Target, Modifier of suppressor tRNAs: MKFIDFDISKAKELFVRNEVYDIMLHNGTVQEDVVLFSFDGENLETIYKFSNLDGDFWETSAVKMYRIKKEH

Starting nanobody: EVQLVESGGGLVQPGGSLRLSCAASGFTVSDAHMSWVRQAPGKGLEWIGTISPSGKINYNPSLKSLVTISRDNSKNTLYLQMNSLRAEDTATYYCAAIVFYRGGGEPRAERYWGQGTTVTVSS

Folding the sequences together gives this model.
């Protein structure tokens, strides 16, 4: 499995790509089939979060690595 | 063809309540993350909350005490109940969807937005 390092500088690109991702958290666990949300927060700051089909959310700070999910 | 059509907006007095509806067509609401998002005049988009395909609901913590999201799968409709409204809740309220397509090949997600419905809270 080929994961790529994630950091906040990639969040806008991943949001624009509009793909389904898998993410690896800093604790080593993998969350599959996540999508990226974008919001304006307080003071018009853009906030990004990942979410899965179960409705769990992860802050970008929790994400260590990612990959684009391309499977059947 | 996918459509999201919001309704229920209007003028309310401070302390009042409103229920907004978002009628979806072209996909099943339980196959999607369904969100409410609002934009106050001159401000950016503010996320209100999301109901996931599983039915789990996540709210913006700053709005959690004021809003309730629900979904009626038999009517393919998303709802936003708002209570104890304040002037700062004046905004255009949007329904948004991220629809998962998982058949056969590569998984993909598509994003859709409604046109918005305007809520004005004024004494």
């Amino acid at each position: 499995m080929k994961f790529i390092d994630f950091d906040i500088s990639k969040a806008k690109e991943l949001f624009v790509r509009n793909e389904v991702y898998d993410i690896m958290l800093h604790n080593g666990t993998v969350q599959e089939d996540v999508v990226l949300f974008s919001f304006d927060g307080e003071n018009l700051e853009t906030i990004y979060k990942f979410s899965n089909l179960d409705g769990d959310f992860w802050e970008t700070s929790a994400v260590k690595m990612y990959r684009i999910k391309k499977e059947h | 063809e996918v459509q999201l059509v919001e309704s229920g907006g209007g003028l309310v007095q401070p302390g009042g309540s409103l229920r907004l509806s978002c009628a979806a067509s072209g996909f099943t609401v339980s196959d999607a993350h369904m969100s409410w998002v609002r934009q106050a005049p001159g401000k950016g988009l503010e996320w209100i909350g999301t109901i996931s395909p599983s039915g789990k609901i996540n709210y913006n913590p700053s709005l959690k005490s004021l809003v309730t999201i629900s979904r009626d799968n038999s009517k393919n409709t998303l709802y936003l109940q708002m209570n104890s409204l304040r002037a700062e809740d004046t905004a255009t309220y949007y329904c948004a969807a991220i629809v998962f397509y998982r058949g056969g090949g590569e998984p993909r997600a598509e994003r859709y937005w409604g046109q918005g419905t305007t809520v004005t809270v004024s004494s």

The site combines hydrophobic strand residues of the target (Val35, Phe37, Phe39, Phe57) with loops around its Asn18, Asp54 and Lys70. The nanobody meets it with all three binding loops, CDR1 to CDR3, and with framework residues Leu45 and Trp47. Residues belong to the nanobody unless marked as the target's, and numbering is sequential rather than by an antibody scheme. All structures and binding outcomes here are computer predictions, not measurements. Each round is compared with the working design, the best so far.

Problem 1. What does Asn58→Tyr do in CDR2?

Solution. It ranks worse. Asn58 hydrogen-bonds to the backbone of target Gly55 and rests against target Phe57. The variant cannot be placed reliably, but tyrosine is probably too long to reproduce that bond.

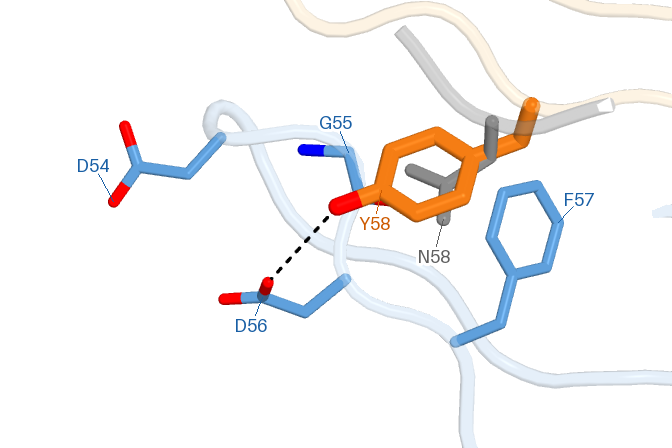
Asn58→Tyr, with the old side chain gray, the new one orange, and target Asp54, Gly55, Asp56 and Phe57 blue. Only one of the repeated predictions is pictured each time, with dashes for its possible hydrogen bonds; only those that persist from model to model count as bonds in the text.

Problem 2. How do Arg102→Val and Arg111→Met fare together in CDR3?

Solution. The pair is computed to be unfavorable. Arg102 only grazes target Leu53, whereas Arg111 lies against target Phe15 and hydrogen-bonds to target Asn18 and the target's Leu36 backbone. Methionine's side chain cannot donate those bonds, though the new geometry is uncertain and neither edit is isolated.

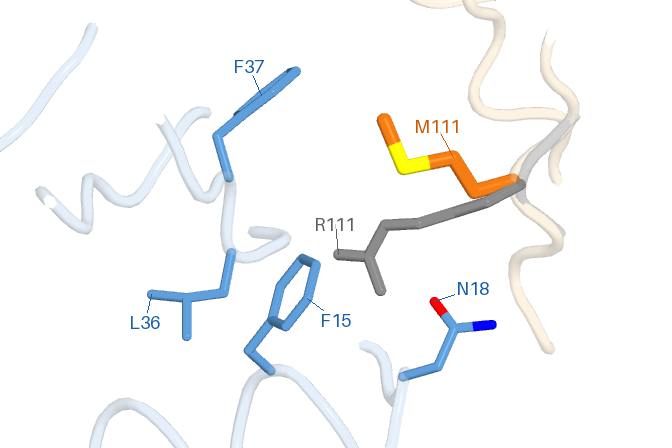
Arg111→Met, overlaid on the earlier pose, near target Phe15, Asn18 and Leu36.

Problem 3. What follows from Arg108→Gly in CDR3?

Solution. Predicted affinity decreases. Arg108 hardly reaches target Val20 and the variant has no dependable pose, so contacts do not explain this. Glycine may loosen the loop.

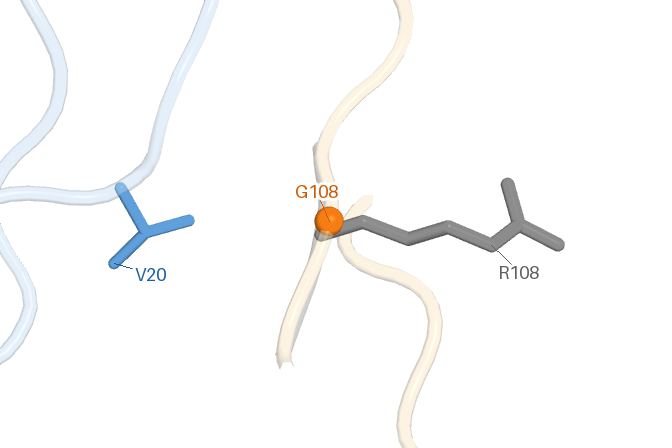
Arg108→Gly, overlaid on the earlier pose, beside target Val20.

Problem 4. What about Arg108→Gln with Arg111→Lys?

Solution. This combination ranks worse. Its placement is unresolved, and either edit could be responsible. Lysine keeps the charge but lacks the branched head that probably lets Arg111 bond to both target Asn18 and target Leu36.

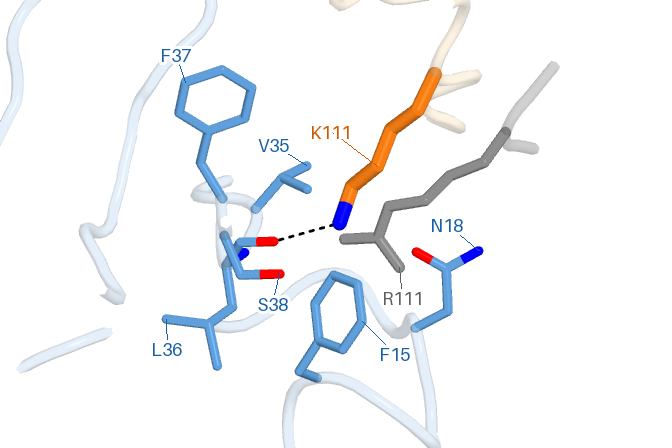
Arg111→Lys among target Phe15, Asn18, Leu36 and Phe37.

Problem 5. How does Lys56→Tyr in CDR2 compare?

Solution. It is expected to hurt. Lys56 touches target Gly55 and forms a salt bridge with target Asp56. Where tyrosine would sit is unclear, but a neutral ring cannot replace that charge pair.

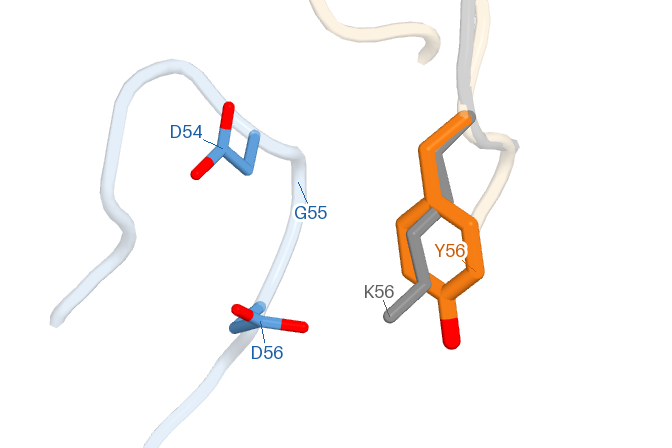
Lys56→Tyr, overlaid on the earlier pose, with target Asp54, Gly55 and Asp56.

Problem 6. What is the effect of Asn58→Leu in CDR2?

Solution. Predicted affinity decreases. No trustworthy pose emerges, but leucine is near asparagine in size and lacks its amide, which suggests that the hydrogen bond to target Gly55 matters.

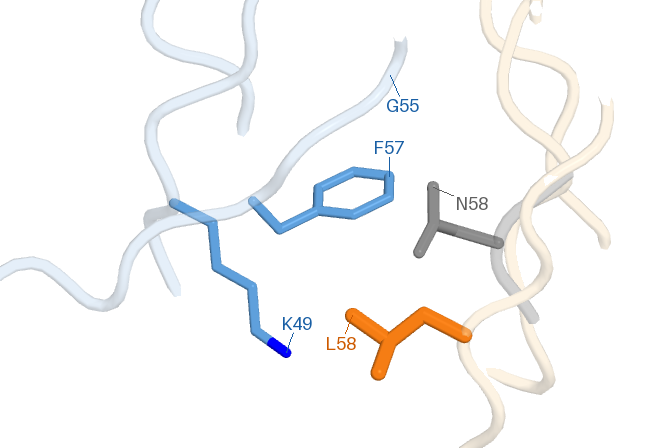
Asn58→Leu beside target Lys49, Gly55 and Phe57.

Problem 7. Where does Pro107→Gly in CDR3 rank?

Solution. It ranks worse. Pro107 leans on target Lys69, while the variant's contacts are uncertain. Glycine plausibly gives up both the ring's packing surface and its restraint on the backbone.

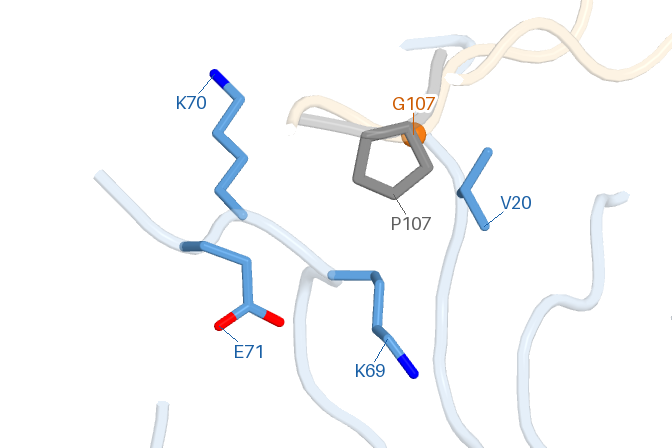
Pro107→Gly near target Val20, Lys69, Lys70 and Glu71.

Problem 8. What does Ser54→Lys do in CDR2?

Solution. Predicted affinity increases greatly. Serine hydrogen-bonds to the backbone of target Asp54; lysine instead forms a salt bridge with its side chain, packs against target Leu53 and bonds to that leucine backbone to backbone. Nearby Ser52 gains bonds to the same loop. Matching the acidic residue seems to seat CDR2 more snugly, and Lys54 enters the working design.

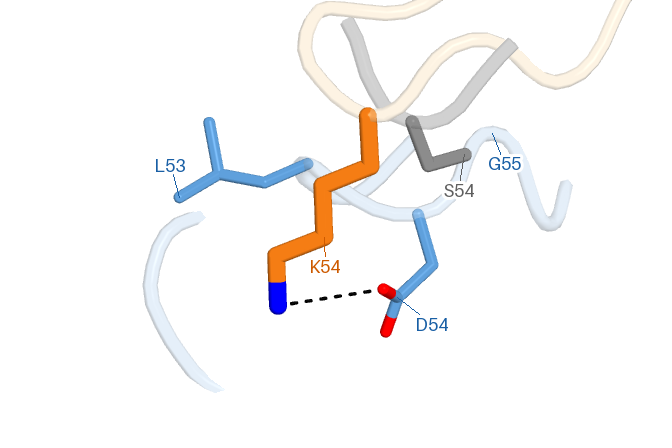
Ser54→Lys with target Leu53, Asp54 and Gly55.

Problem 9. How do Pro53→Val and Lys54→Arg fare in CDR2?

Solution. They rank far worse. Both original residues touch target Leu53, and Lys54 pairs with target Asp54; the variant has no reliable placement. Since the charge is kept, lost proline rigidity or arginine's different shape may be the cause.

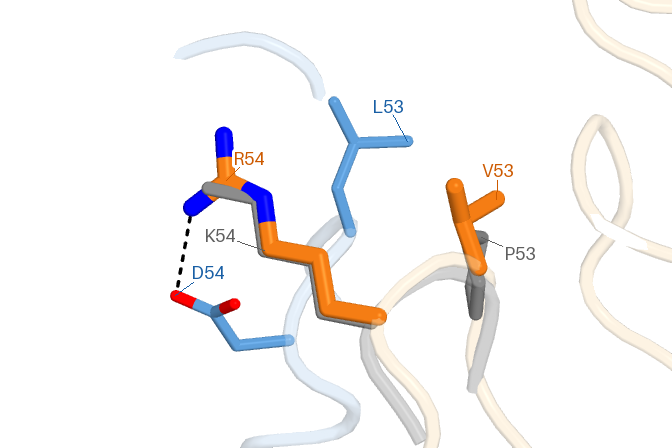
Pro53→Val and Lys54→Arg beside target Leu53 and Asp54.

Problem 10. What happens when Asn58→Leu accompanies Pro107→Leu in CDR3?

Solution. The pair is computed to be strongly unfavorable. It removes the amide that bonds to target Gly55 and the ring now touching target Val20 and Lys69. New contacts cannot be assigned, but round 6 suggests that Leu58 contributes to the loss.

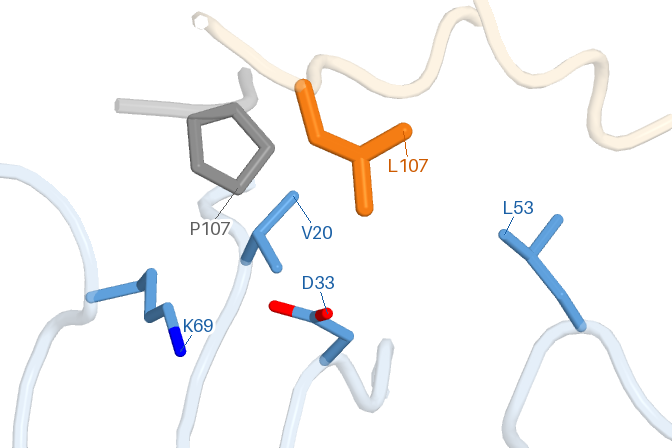
Pro107→Leu near target Val20, Asp33, Leu53 and Lys69.

Problem 11. What follows from Lys56→Ser in CDR2?

Solution. Predicted affinity decreases sharply. Lys56 lies along target Asp54 and Gly55 and pairs with target Asp56. Serine's position is uncertain, but both a small and a large neutral replacement now fall short, pointing to the charge.

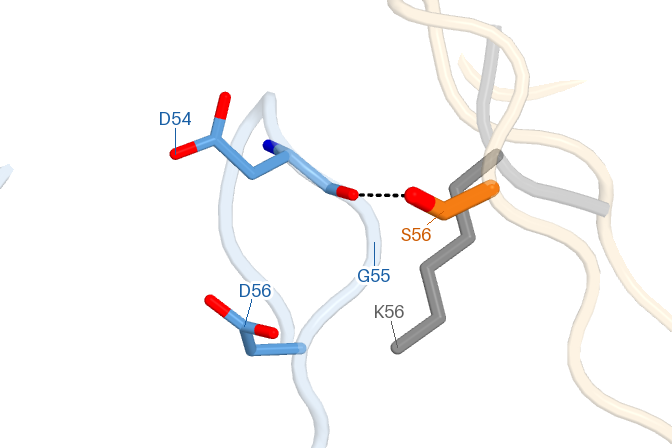
Lys56→Ser with target Asp54, Gly55 and Asp56.

Problem 12. How does His33→Leu in CDR1 compare?

Solution. It ranks far worse. His33 sits against target Phe37 and hydrogen-bonds to the backbone of target Asn52. Leucine touches both, plus target Leu53, but makes no such bond, and Ser52 and Lys54 lose their bonds to target Leu53. The swap appears to disturb neighboring CDR2.

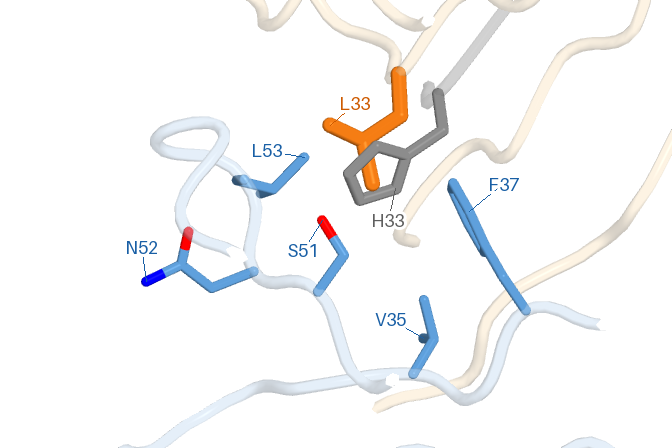
His33→Leu among target Val35, Phe37, Asn52 and Leu53.

Problem 13. What if His33→Leu comes with Pro107→Leu?

Solution. Together they are expected to hurt. Leu33 touches only target Asn52, and the CDR2 bonds to target Leu53 are again missing. Leu107 keeps target Val20 and trades target Lys69 for target Asp33. The loss is milder than in round 12, so Leu107 may partly compensate here.

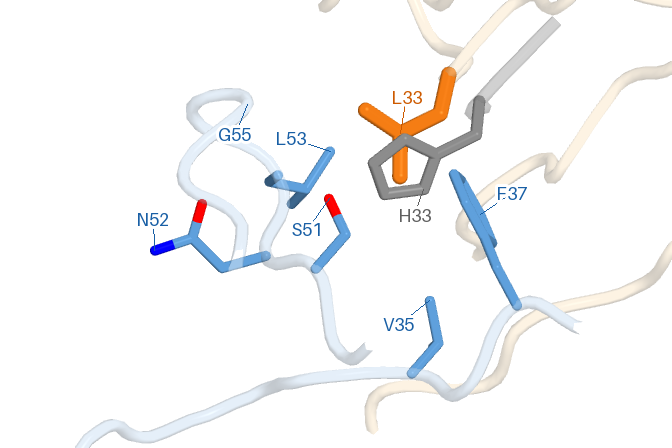
His33→Leu near target Phe37, Asn52, Leu53 and Gly55.

Problem 14. What is the effect of Glu106→Tyr in CDR3?

Solution. It is computed to be favorable. Glutamate contacts target Lys69, Lys70 and Glu71, and tyrosine only target Lys70, so the contacts offer no clear explanation. Removing a negative charge near target Glu71 is one possibility. Tyr106 is carried forward.

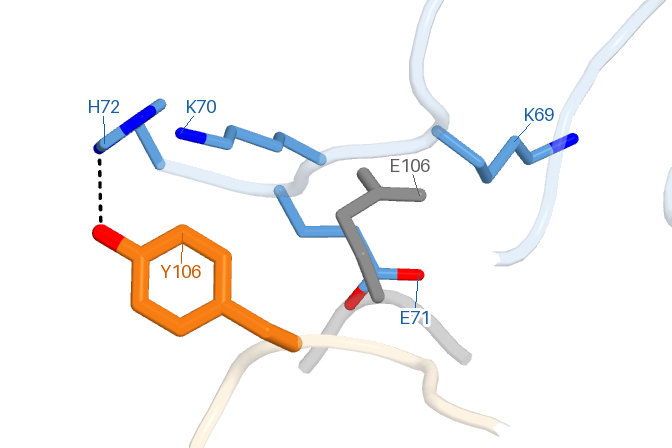
Glu106→Tyr beside target Lys69, Lys70, Glu71 and His72.

Problem 15. Where do Arg108→Thr and Ala109→Val in CDR3 rank?

Solution. They rank far better. Thr108, like arginine, only skims the target. Ala109 already bonds through its backbone to target Asn18; Val109 pairs with that residue backbone to backbone and also packs against it. Gly105 gains a backbone bond to target Glu71, and Tyr106 reaches target Met1 and Ile68, although His33 and Ser52 lose bonds to target Asn52 and Asp54, respectively. The β-branched side chains may steady CDR3, but neither can be credited alone. Both join the working design.

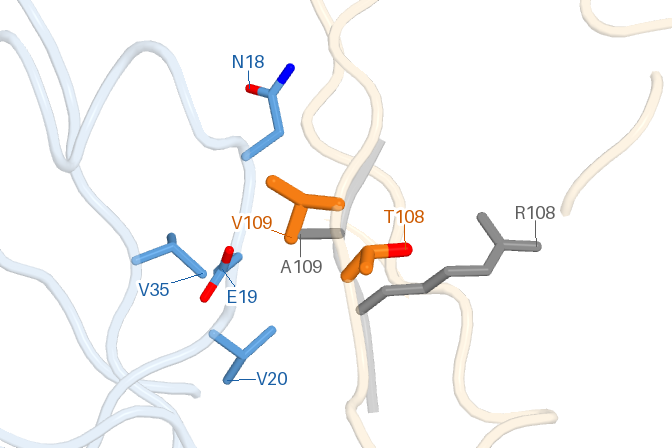
Arg108→Thr and Ala109→Val with target Asn18, Glu19, Val20 and Val35.

Problem 16. What does Asn58→Gly do in CDR2?

Solution. Predicted affinity decreases steeply. Glycine keeps neither the bond to target Gly55 nor the contact with target Phe57. Some hydrogen bonds return elsewhere, but Arg102 loses its salt bridge to target Glu71 and Gly105 its bond there, suggesting that Asn58 helps orient the whole nanobody.

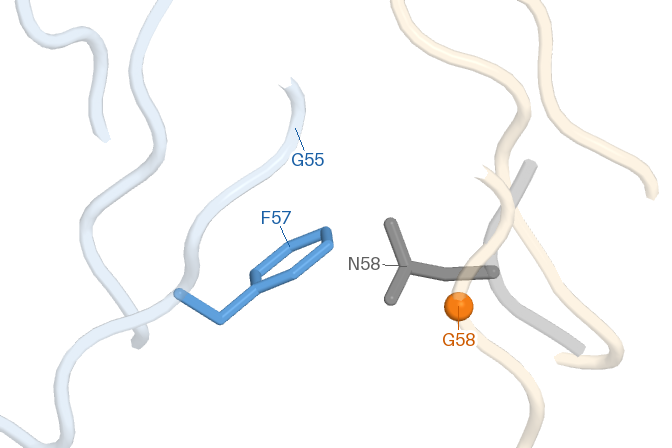
Asn58→Gly beside target Gly55 and Phe57.

Problem 17. How does Gly105→Arg in CDR3 fare?

Solution. It ranks about the same. The backbone bond to target Glu71 persists, and arginine adds packing against target Lys70, perhaps offset by repulsion between their positive charges. The working design keeps Gly105.

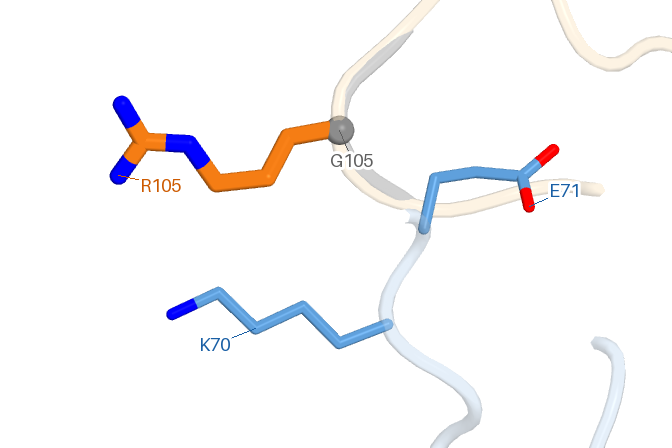
Gly105→Arg near target Lys70 and Glu71.

The best design overall carries Ser54→Lys, Glu106→Tyr, Arg108→Thr and Ala109→Val. It ranks far better than the start, with a confidently predicted interface.

Its sequence: EVQLVESGGGLVQPGGSLRLSCAASGFTVSDAHMSWVRQAPGKGLEWIGTISPKGKINYNPSLKSLVTISRDNSKNTLYLQMNSLRAEDTATYYCAAIVFYRGGGYPTVERYWGQGTTVTVSS

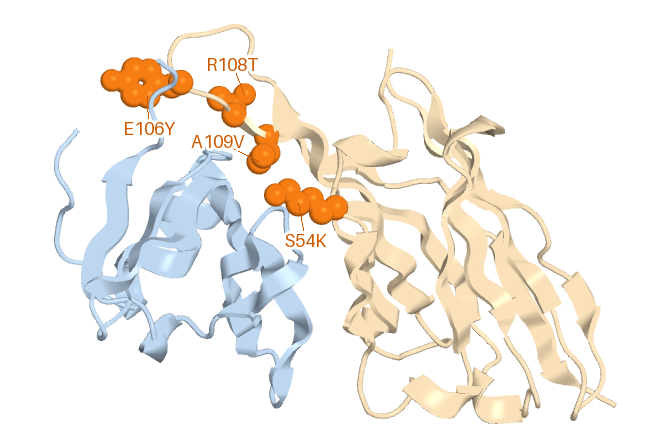
The whole final complex, with the target pale blue, the nanobody pale orange and side chains that differ from the start as orange spheres.

Against this target, the predictions favor a CDR2 with lysines at 54 and 56 facing target Asp54 and Asp56, and asparagine at 58 bonding to the target's Gly55 backbone. Histidine is preferred to leucine at 33. Trp47, Ile98 and Phe100 cover the target's hydrophobic strands, though no round varies them.

In CDR3, they favor tyrosine at 106, proline at 107 and the Thr108 and Val109 pair, with Arg111 retained for its bonds to target Asn18 and Leu36. They disfavor glycine at 107 or 108, neutral side chains at 56, and trading a side chain that bonds to the target's backbone for a purely hydrophobic one.